Researcher: The target is UDP-N-acetylglucosamine--dolichyl-phosphate N-acetylglucosaminyltransferase.

Target sequence: MAGKKIVIYIPTYNVAHTLPNVLDRIPPELKKRASELLVIDNASSDNTYLTAVQYKADKRLHNMHVIKNERNLGYGGSQKKAYQYAIDHGYDIIVMLHGDAQYAPEKVPLILKPLENDEADFVFGSRMAGNPLGGGMPLWRYFGNRVITFCQNLVLGLHLSEYHSGFRAFSCKALKKIPFQRCADDYHFDTDILIQFRLADMRIAEEPIPTHYGKESRSPTVLQTVNYTINIFIALFEYMVHRLGIRKVAKFDF

Starting binder: EDEDEDEDEDEDKLLYGAFVYMLDTLFERMAEKLFEDVDEDEASSHLQKILKNLGIDVDFFYKLYYKFGPAAVTFILFFYLFKKLN

Backbone model:
């Protein structure tokens, strides 16, 4: 029985101090089963690139490859490179696992399962579907997230627990059907591509993952939260005006 | 220094300010998206066509904007967009 060809994509930016731990925590059977571990370093200024190269050499990981972008392409720009790479190399599944340990590497098999079973086209790990309050999320952040998610569900006609997870896996067959290259190059990429999957009527699934809301986690500032919220509603506005034919939105015109 | 009352008032003003900033910024960004390739001379006509398409009374929209500012019309736009979508 032929298994799916899986690439584990690890975006990095100034994570020399956490990257080896993230790589160590990937389940050994998954490291062996995956067709490739792909580290794409987004022009780090610290020793992240050298750390990744050294890790590959020290662990003799022949299926690990390390690419350094010539410049910082942005959070979304680096993803575009990774997703195109996966398509060009004939992979079936790409999973994004951040090099900063923000998401648990031990949960990658959970995220992969619906794609391996052909039950979804896009899967993300949801901290809001887990136990965010028990994991230390402040009540005001929890309530705010629930309100925003309700608005997103209402407009998009979905029933997701959140829209903002960076722990994501995609069918490459599905990625070929959407213009992800037109999405934003910054962190808004994650919203844009999700809306593209919605517009294509693709299957979106979520898996609960643990919440680590504490001192070790980098929390956004109030200003960053406000700006992020603004862009969420702009994306919803763009979706609605595109759907209604009021305005062509290039990233959604497919 | 009896600033506890002032500190509470400042926090309320900060939250209100952040909310107004968010709505004003939303309005500006929405306008940019709607009029990206529209000449200034045609902006009013283009807006009126959009409002009529959504079922929004043009005079009511302008009156709301003039009296209450962009925050009020932002809510109205989202409400009618959602209504039309469904």
């Amino acid at each position: 029985m032929a298994g799916k060809k899986i690439v584990i994509y690890i975006p990095t930016y100034n994570v020399a101090h956490t990257l080896p731990n993230v790589l160590d925590r990937i389940p050994p059977e998954l490291k062996k089963r995956a067709s490739e571990l792909l580290v794409i370093d987004n022009a780090s200024s610290d020793n992240t690139y050298l750390t990744a190269v050294q890790y590959k050499a020290d662990k003799r990981l022949h299926n690990m490859h390390v690419i350094k972008n010539e410049r910082n392409l942005g959070y979304g720009g680096s993803q575009k490179k990774a997703y195109q790479y996966a398509i060009d190399h004939g992979y079936d599944i790409i999973v994004m696992l951040h090099g900063d340990a923000q998401y648990a590497p031990e949960k990658v098999p959970l995220i992969l399962k619906p794609l391996e079973n052909d039950e979804a086209d896009f899967v993300f790990g949801s901290r809001m579907a887990g136990n965010p309050l028990g994991g230390g999320m402040p009540l005001w952040r929890y309530f705010g997230n629930r309100v925003i998610t309700f608005c997103q569900n209402l407009v998009l006609g979905l029933h997701l627990s959140e829209y903002h997870s960076g722990f994501r896996a995609f069918s490459c067959k599905a990625l070929k059907k959407i213009p992800f290259q037109r999405c934003a190059d910054d962190y808004h990429f994650d919203t844009d591509i999700l809306i593209q999957f919605r517009l294509a009527d693709m299957r979106i699934a979520e898996e609960p993952i643990p919440t680590h809301y504490g001192k070790e986690s980098r929390s956004p500032t109030v200003l960053q939260t406000v700006n992020y919220t603004i862009n969420i509603f702009i994306a919803l506005f763009e979706y609605m005006v595109h759907r209604l034919g009021i305005r062509k939105v290039a990233k959604f015109d497919f | 220094e009896d600033e506890d009352e002032d500190e509470d008032e400042d926090e309320d003003k900060l939250l209100y300010g952040a909310f107004v900033y968010m709505l004003d910024t939303l309005f500006e960004r929405m306008a940019e998206k709607l009029f990206e390739d529209v000449d200034e001379d045609e902006a009013s006509s283009h807006l009126q066509k959009i409002l009529k398409n959504l079922g929004i009374d043009v005079d009511f929209f302008y009156k709301l904007y003039y009296k209450f500012g962009p925050a009020a019309v932002t809510f109205i736009l989202f409400f009618y967009l959602f209504k039309k979508l469904n």

Modeller: All structures and binding outcomes here are computer predictions, not measurements.

Researcher: What happens when the binder takes L26I, K33L and S44A?

Modeller: The predicted effect is strongly negative, so the starting design stays. In the first helix, L33 trades lysine's salt bridge with the target's E238 for nonpolar packing, while I26 loses target I234. Binder R29 also loses its hydrogen bond to target N231. Position 44 lies off the interface, but no replacement can be blamed individually.

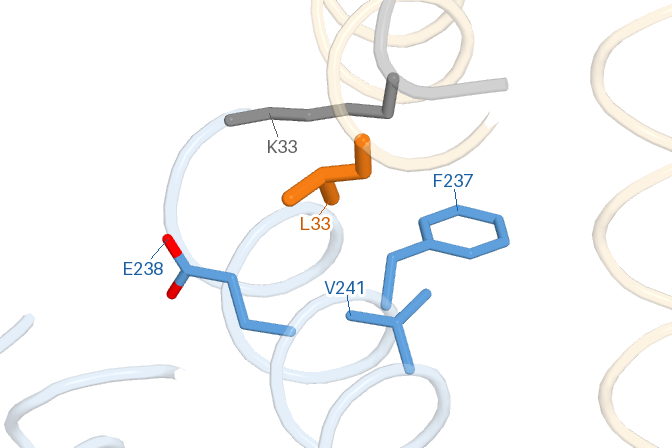
K33L near target F237, E238 and V241, with the old binder overlaid on the new pose (old side chain gray, new orange, target blue). Dashes in these pictures mark polar contacts in a single prediction; a bond that most other predictions lack is treated as absent in the text.

Researcher: And Y16F with H46E?

Modeller: This mutant scores level with the start and is not kept. Neither position, in the first and second helices respectively, holds a steady target contact before or after.

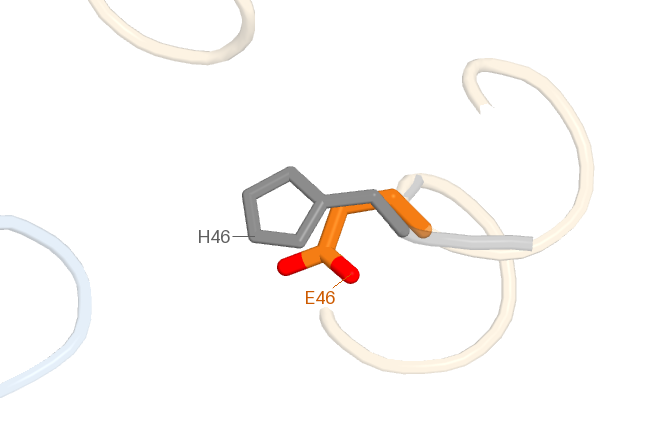
H46E, with no target residue close enough to draw.

Researcher: What about Y21T, L26I and K33R?

Modeller: Predicted binding hardly changes, so the start remains. Arginine retains the positive charge and the salt bridge with target E238. The smaller T21 gives up tyrosine's packing on target V226 and I230, and I26 touches only I230. Those contacts may be dispensable, or offset by new ones such as R33 against target F237.

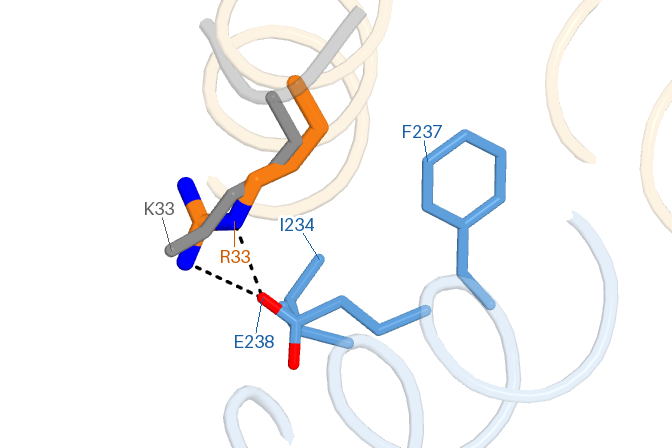
K33R beside target I234, F237 and E238.

Researcher: How do L26I, H46E and V73G fare together?

Modeller: The mutant scores above the start and becomes the best design so far. E46 forms a salt bridge with the target's loop residue R247, which binder D37 releases. I26 packs on target I230 and F233 but loses I234, and position 73, in the fourth helix, makes no steady contact. L26I and H46E have each appeared without a gain, so V73G or the combination may be responsible.

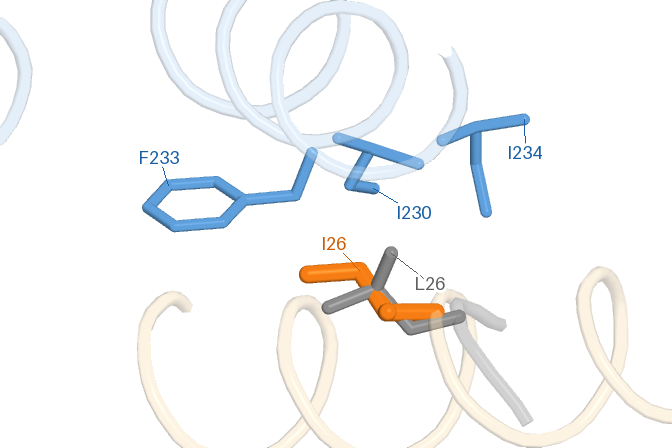
L26I beside target I230, F233 and I234.

Researcher: Building on that, what do A31M and Q48N do?

Modeller: The predicted effect is positive, making this the best design so far, with both replacements carried forward. Neither position steadily touches the target. Binder I50 regains its packing on target I246, while E46 loses its salt bridge. The contacts don't clearly explain the gain.

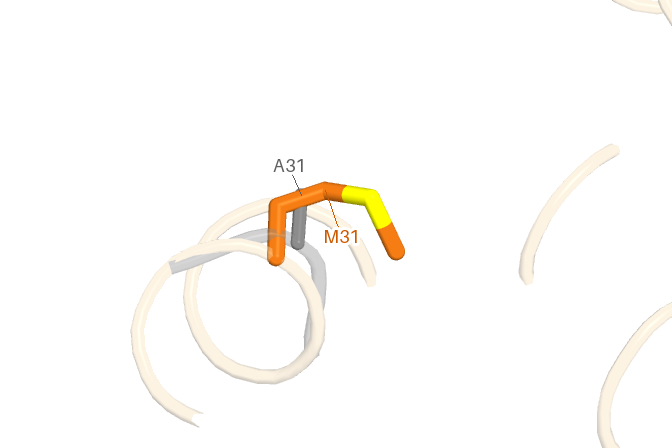
A31M, with no target residue within drawing range.

Researcher: What about L81F and L85K in the fourth helix?

Modeller: By the model, that mutant is much less likely to bind, and it is dropped. F81 keeps target F237 and M240 but loses V241. K85 replaces leucine's packing on target R243 and L244 with a backbone hydrogen bond to R243. A bulky ring may fit poorly here, and lysine may be unwelcome beside a positive arginine.

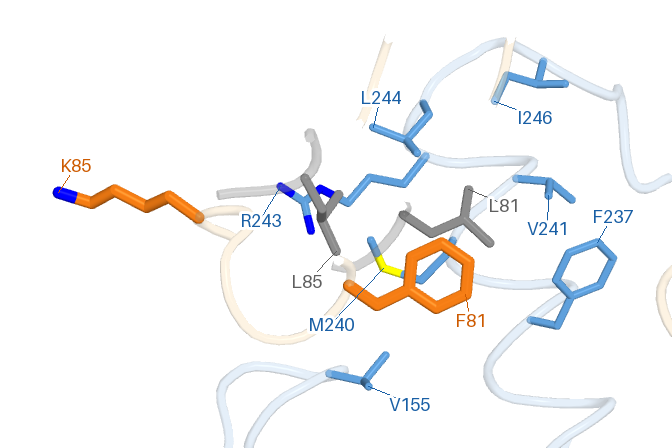
L81F and L85K among target V155, F237, M240, V241, R243, L244 and I246.

Researcher: And A43S, K67E and F68G?

Modeller: The predicted effect is neutral, so none is kept. These positions in the second and third helices have no steady target contact either way. Binder E46 recovers its salt bridge with target R247, without evident benefit.

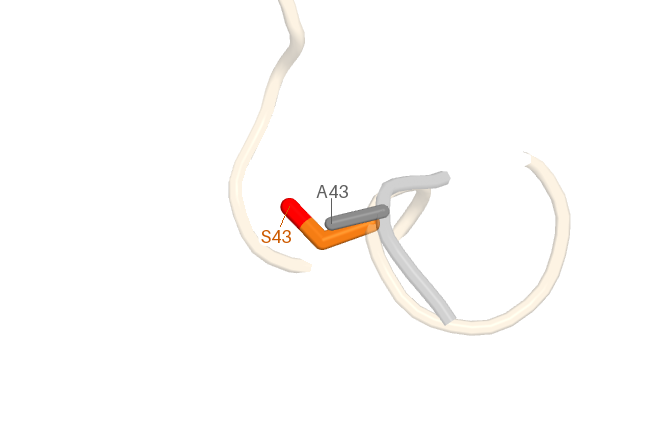
A43S, with no target residue near enough to show.

Researcher: How does the binder respond to K33E, I50V and L81V?

Modeller: It scores far below the best design so far, which stands. E33 puts a negative charge beside the target's negative E238, where lysine makes a salt bridge. The valines are shorter than the side chains they replace: V50 loses target I246, and V81 keeps M240 but loses F237 and V241. Repulsion and thinner packing could both contribute.

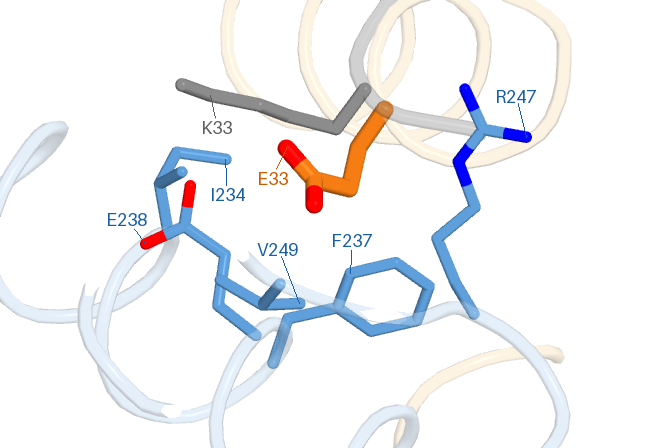
K33E near target I234, F237, E238, R247 and V249.

Researcher: What about A18V and L85V?

Modeller: Predicted binding is about the same, and neither is adopted. Position 18 only grazes target V226 with either side chain. V85 keeps target L244 and exchanges R243 for M240, suggesting that a smaller nonpolar residue suffices there.

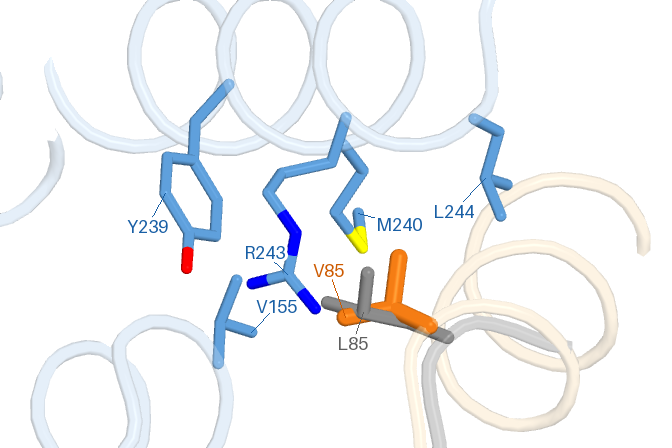
L85V near target V155, Y239, M240, R243 and L244.

Researcher: And E46Q with K84R?

Modeller: The mutant scores on a par with the best design so far and is set aside. Q46 hydrogen-bonds to target R247, which E46 only brushes, so a negative charge seems unnecessary there. R84 rests against target L244 as lysine does, probably through the hydrocarbon stretch both possess.

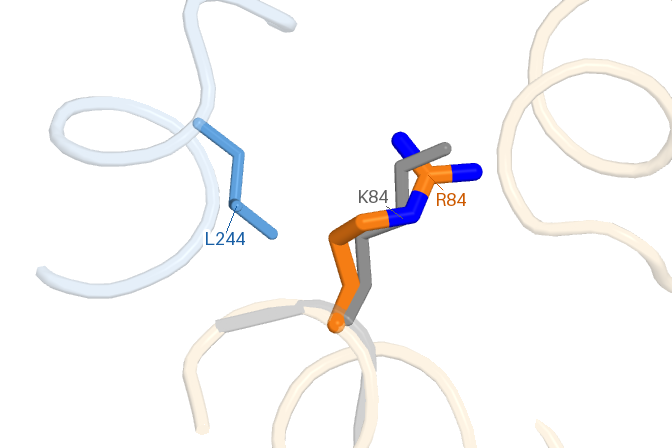
K84R beside target L244.

Researcher: What do F78S and L81F do?

Modeller: Their predicted effect is sharply negative, and both are discarded. F78 covers the target's hydrophobic F233, F237 and M240, whereas the small, polar serine scarcely reaches M240. F81 adds target L244 and I246 to leucine's contacts, yet that does not rescue the mutant. Losing the ring at 78 is a plausible cause, though L81F also appears in an earlier steep drop.

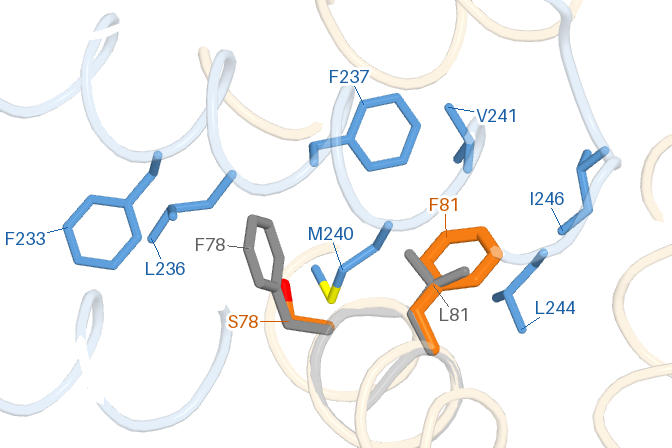
F78S and L81F among target F233, L236, F237, M240, V241, L244 and I246.

Researcher: How about R29Q, K33L and L85I?

Modeller: By the model, binding is about as likely as before, so the best design so far is unchanged. Q29 loses the hydrogen bond to target N231 and packing on I230. L33 loses the salt bridge but packs on target F237 and E238. I85 adds target Y239 and M240 to leucine's contacts. Either those polar bonds are optional or the new packing compensates; K33L is evidently not always harmful.

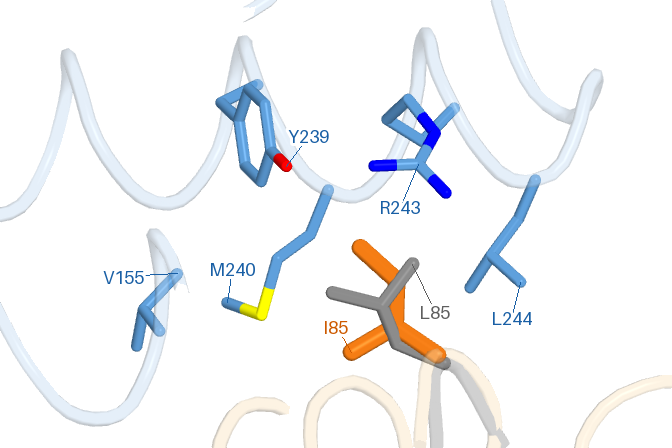
L85I near target V155, Y239, M240, R243 and L244.

Researcher: And K33Y with L34T?

Modeller: This mutant scores far below the best design so far and is not retained. Y33 packs on target F237, E238 and R247 but cannot form a salt bridge. T34 keeps the backbone hydrogen bond to R247 while losing leucine's packing on F237. Since the salt bridge has proved expendable once, I suspect the lost leucine or tyrosine's bulk.

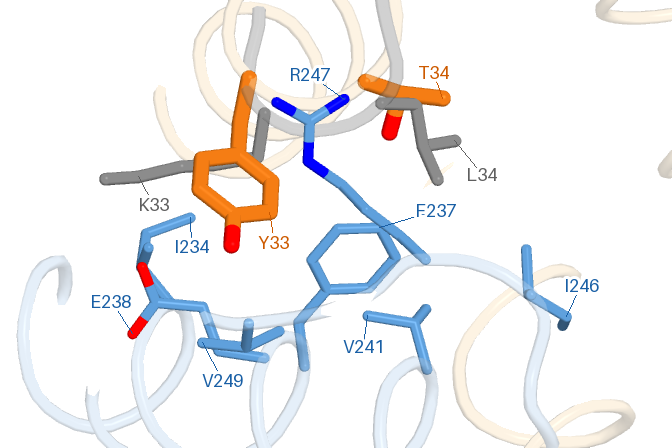
K33Y and L34T among target I234, F237, E238, V241, I246, R247 and V249.

Researcher: What happens with M31P and G73A?

Modeller: The model finds binding much less likely, and the mutant is dropped. Neither original residue steadily contacts the target, yet the mutant cannot be placed with confidence. Proline lacks the backbone hydrogen a helix needs, so it may distort the first helix, which carries much of the interface. G73A could also contribute.

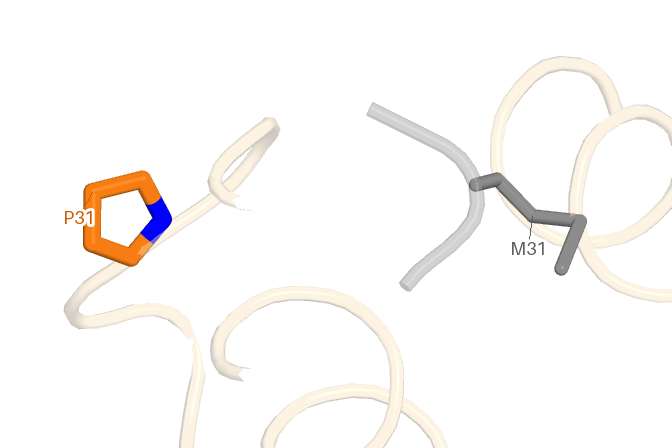
M31P, with the mutant overlaid on the earlier design's pose and no target residue close enough to draw.

Researcher: What about N48Q and N53Q?

Modeller: The predicted effect is negligible, so neither stays. Both lengthen a polar side chain in the second helix. Q48 remains off the interface, and Q53 only just reaches target L244 and I246.

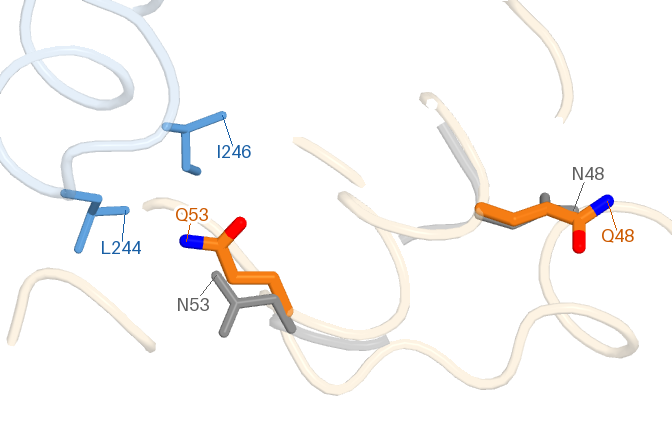
N48Q and N53Q with target L244 and I246.

Researcher: And M22Y, L34Y and F82Y?

Modeller: The predicted effect is heavily negative, leaving the best design so far in place. Y22 keeps methionine's contacts, adds target F233 and hydrogen-bonds to T229. Y34 extends from target F237 to I246 and R247, while Y82 retains target L154 and V155. Meanwhile, binder Y21 and K33 lose packing. The added contacts don't explain the drop, but larger side chains or polar hydroxyls may suit this greasy surface poorly.

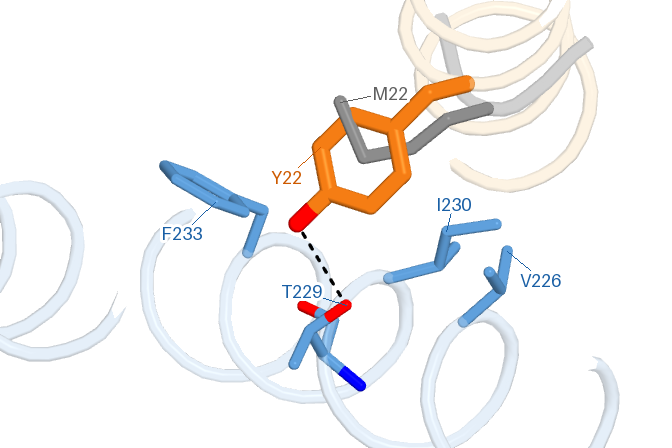
M22Y beside target V226, T229, I230 and F233.

Researcher: What comes of Y21R, R29K and E46Q?

Modeller: The mutant scores much the same and is not adopted. R21 loses target V226, and Q46, like glutamate, only skims target R247. K29 still packs on target I230 and I234 without the hydrogen bond to N231, again suggesting that bond is optional.

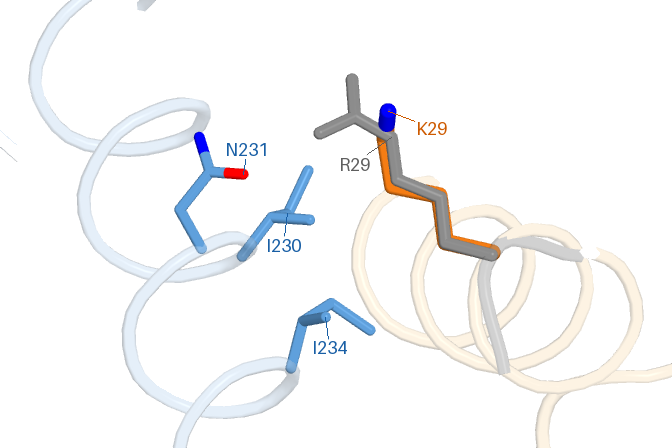
R29K beside target I230, N231 and I234.

Researcher: Which design is best overall?

Modeller: The one carrying L26I, A31M, H46E, Q48N and V73G. It scores far above the start, with a confidently predicted interface, although only position 26 among these makes steady contact.

Final binder: EDEDEDEDEDEDKLLYGAFVYMLDTIFERMMEKLFEDVDEDEASSELNKILKNLGIDVDFFYKLYYKFGPAAGTFILFFYLFKKLN

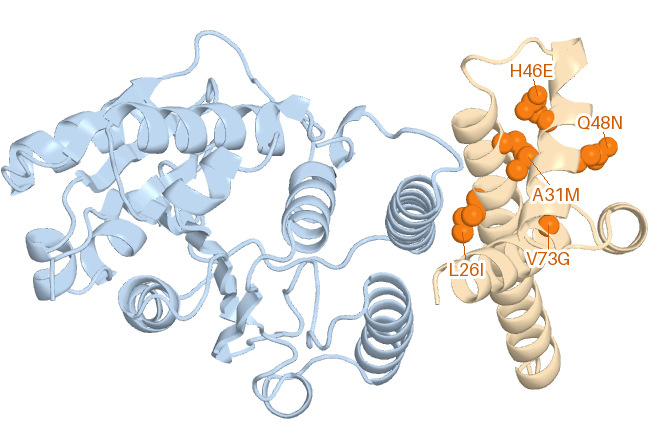
The final complex, with the target pale blue, the binder pale orange and side chains differing from the start as orange spheres.

Researcher: So what does this target want from a binder?

Modeller: The predictions favor nonpolar packing along the target's helical stretch from V226 to L244. The binder's first helix supplies M22, T25 and I26 around target I230, with M30 and L34 on F237. Its fourth supplies aromatic F78 and medium-sized L81 over target F237 and M240, plus F82 on L154 and V155. Binder I50 and L54 cover target I246.

Binder position 85 accepts leucine, isoleucine or valine. Position 33 suits lysine or arginine opposite target E238, with leucine tolerated in one setting. Positions 21, 29, 46 and 84 allow some variation.

The predictions disfavor mutants that replace L34, F78 or L81, put glutamate at 33, lysine at 85 or proline at 31, or crowd the interface with tyrosines. These replacements all come in combinations, so their individual costs remain uncertain.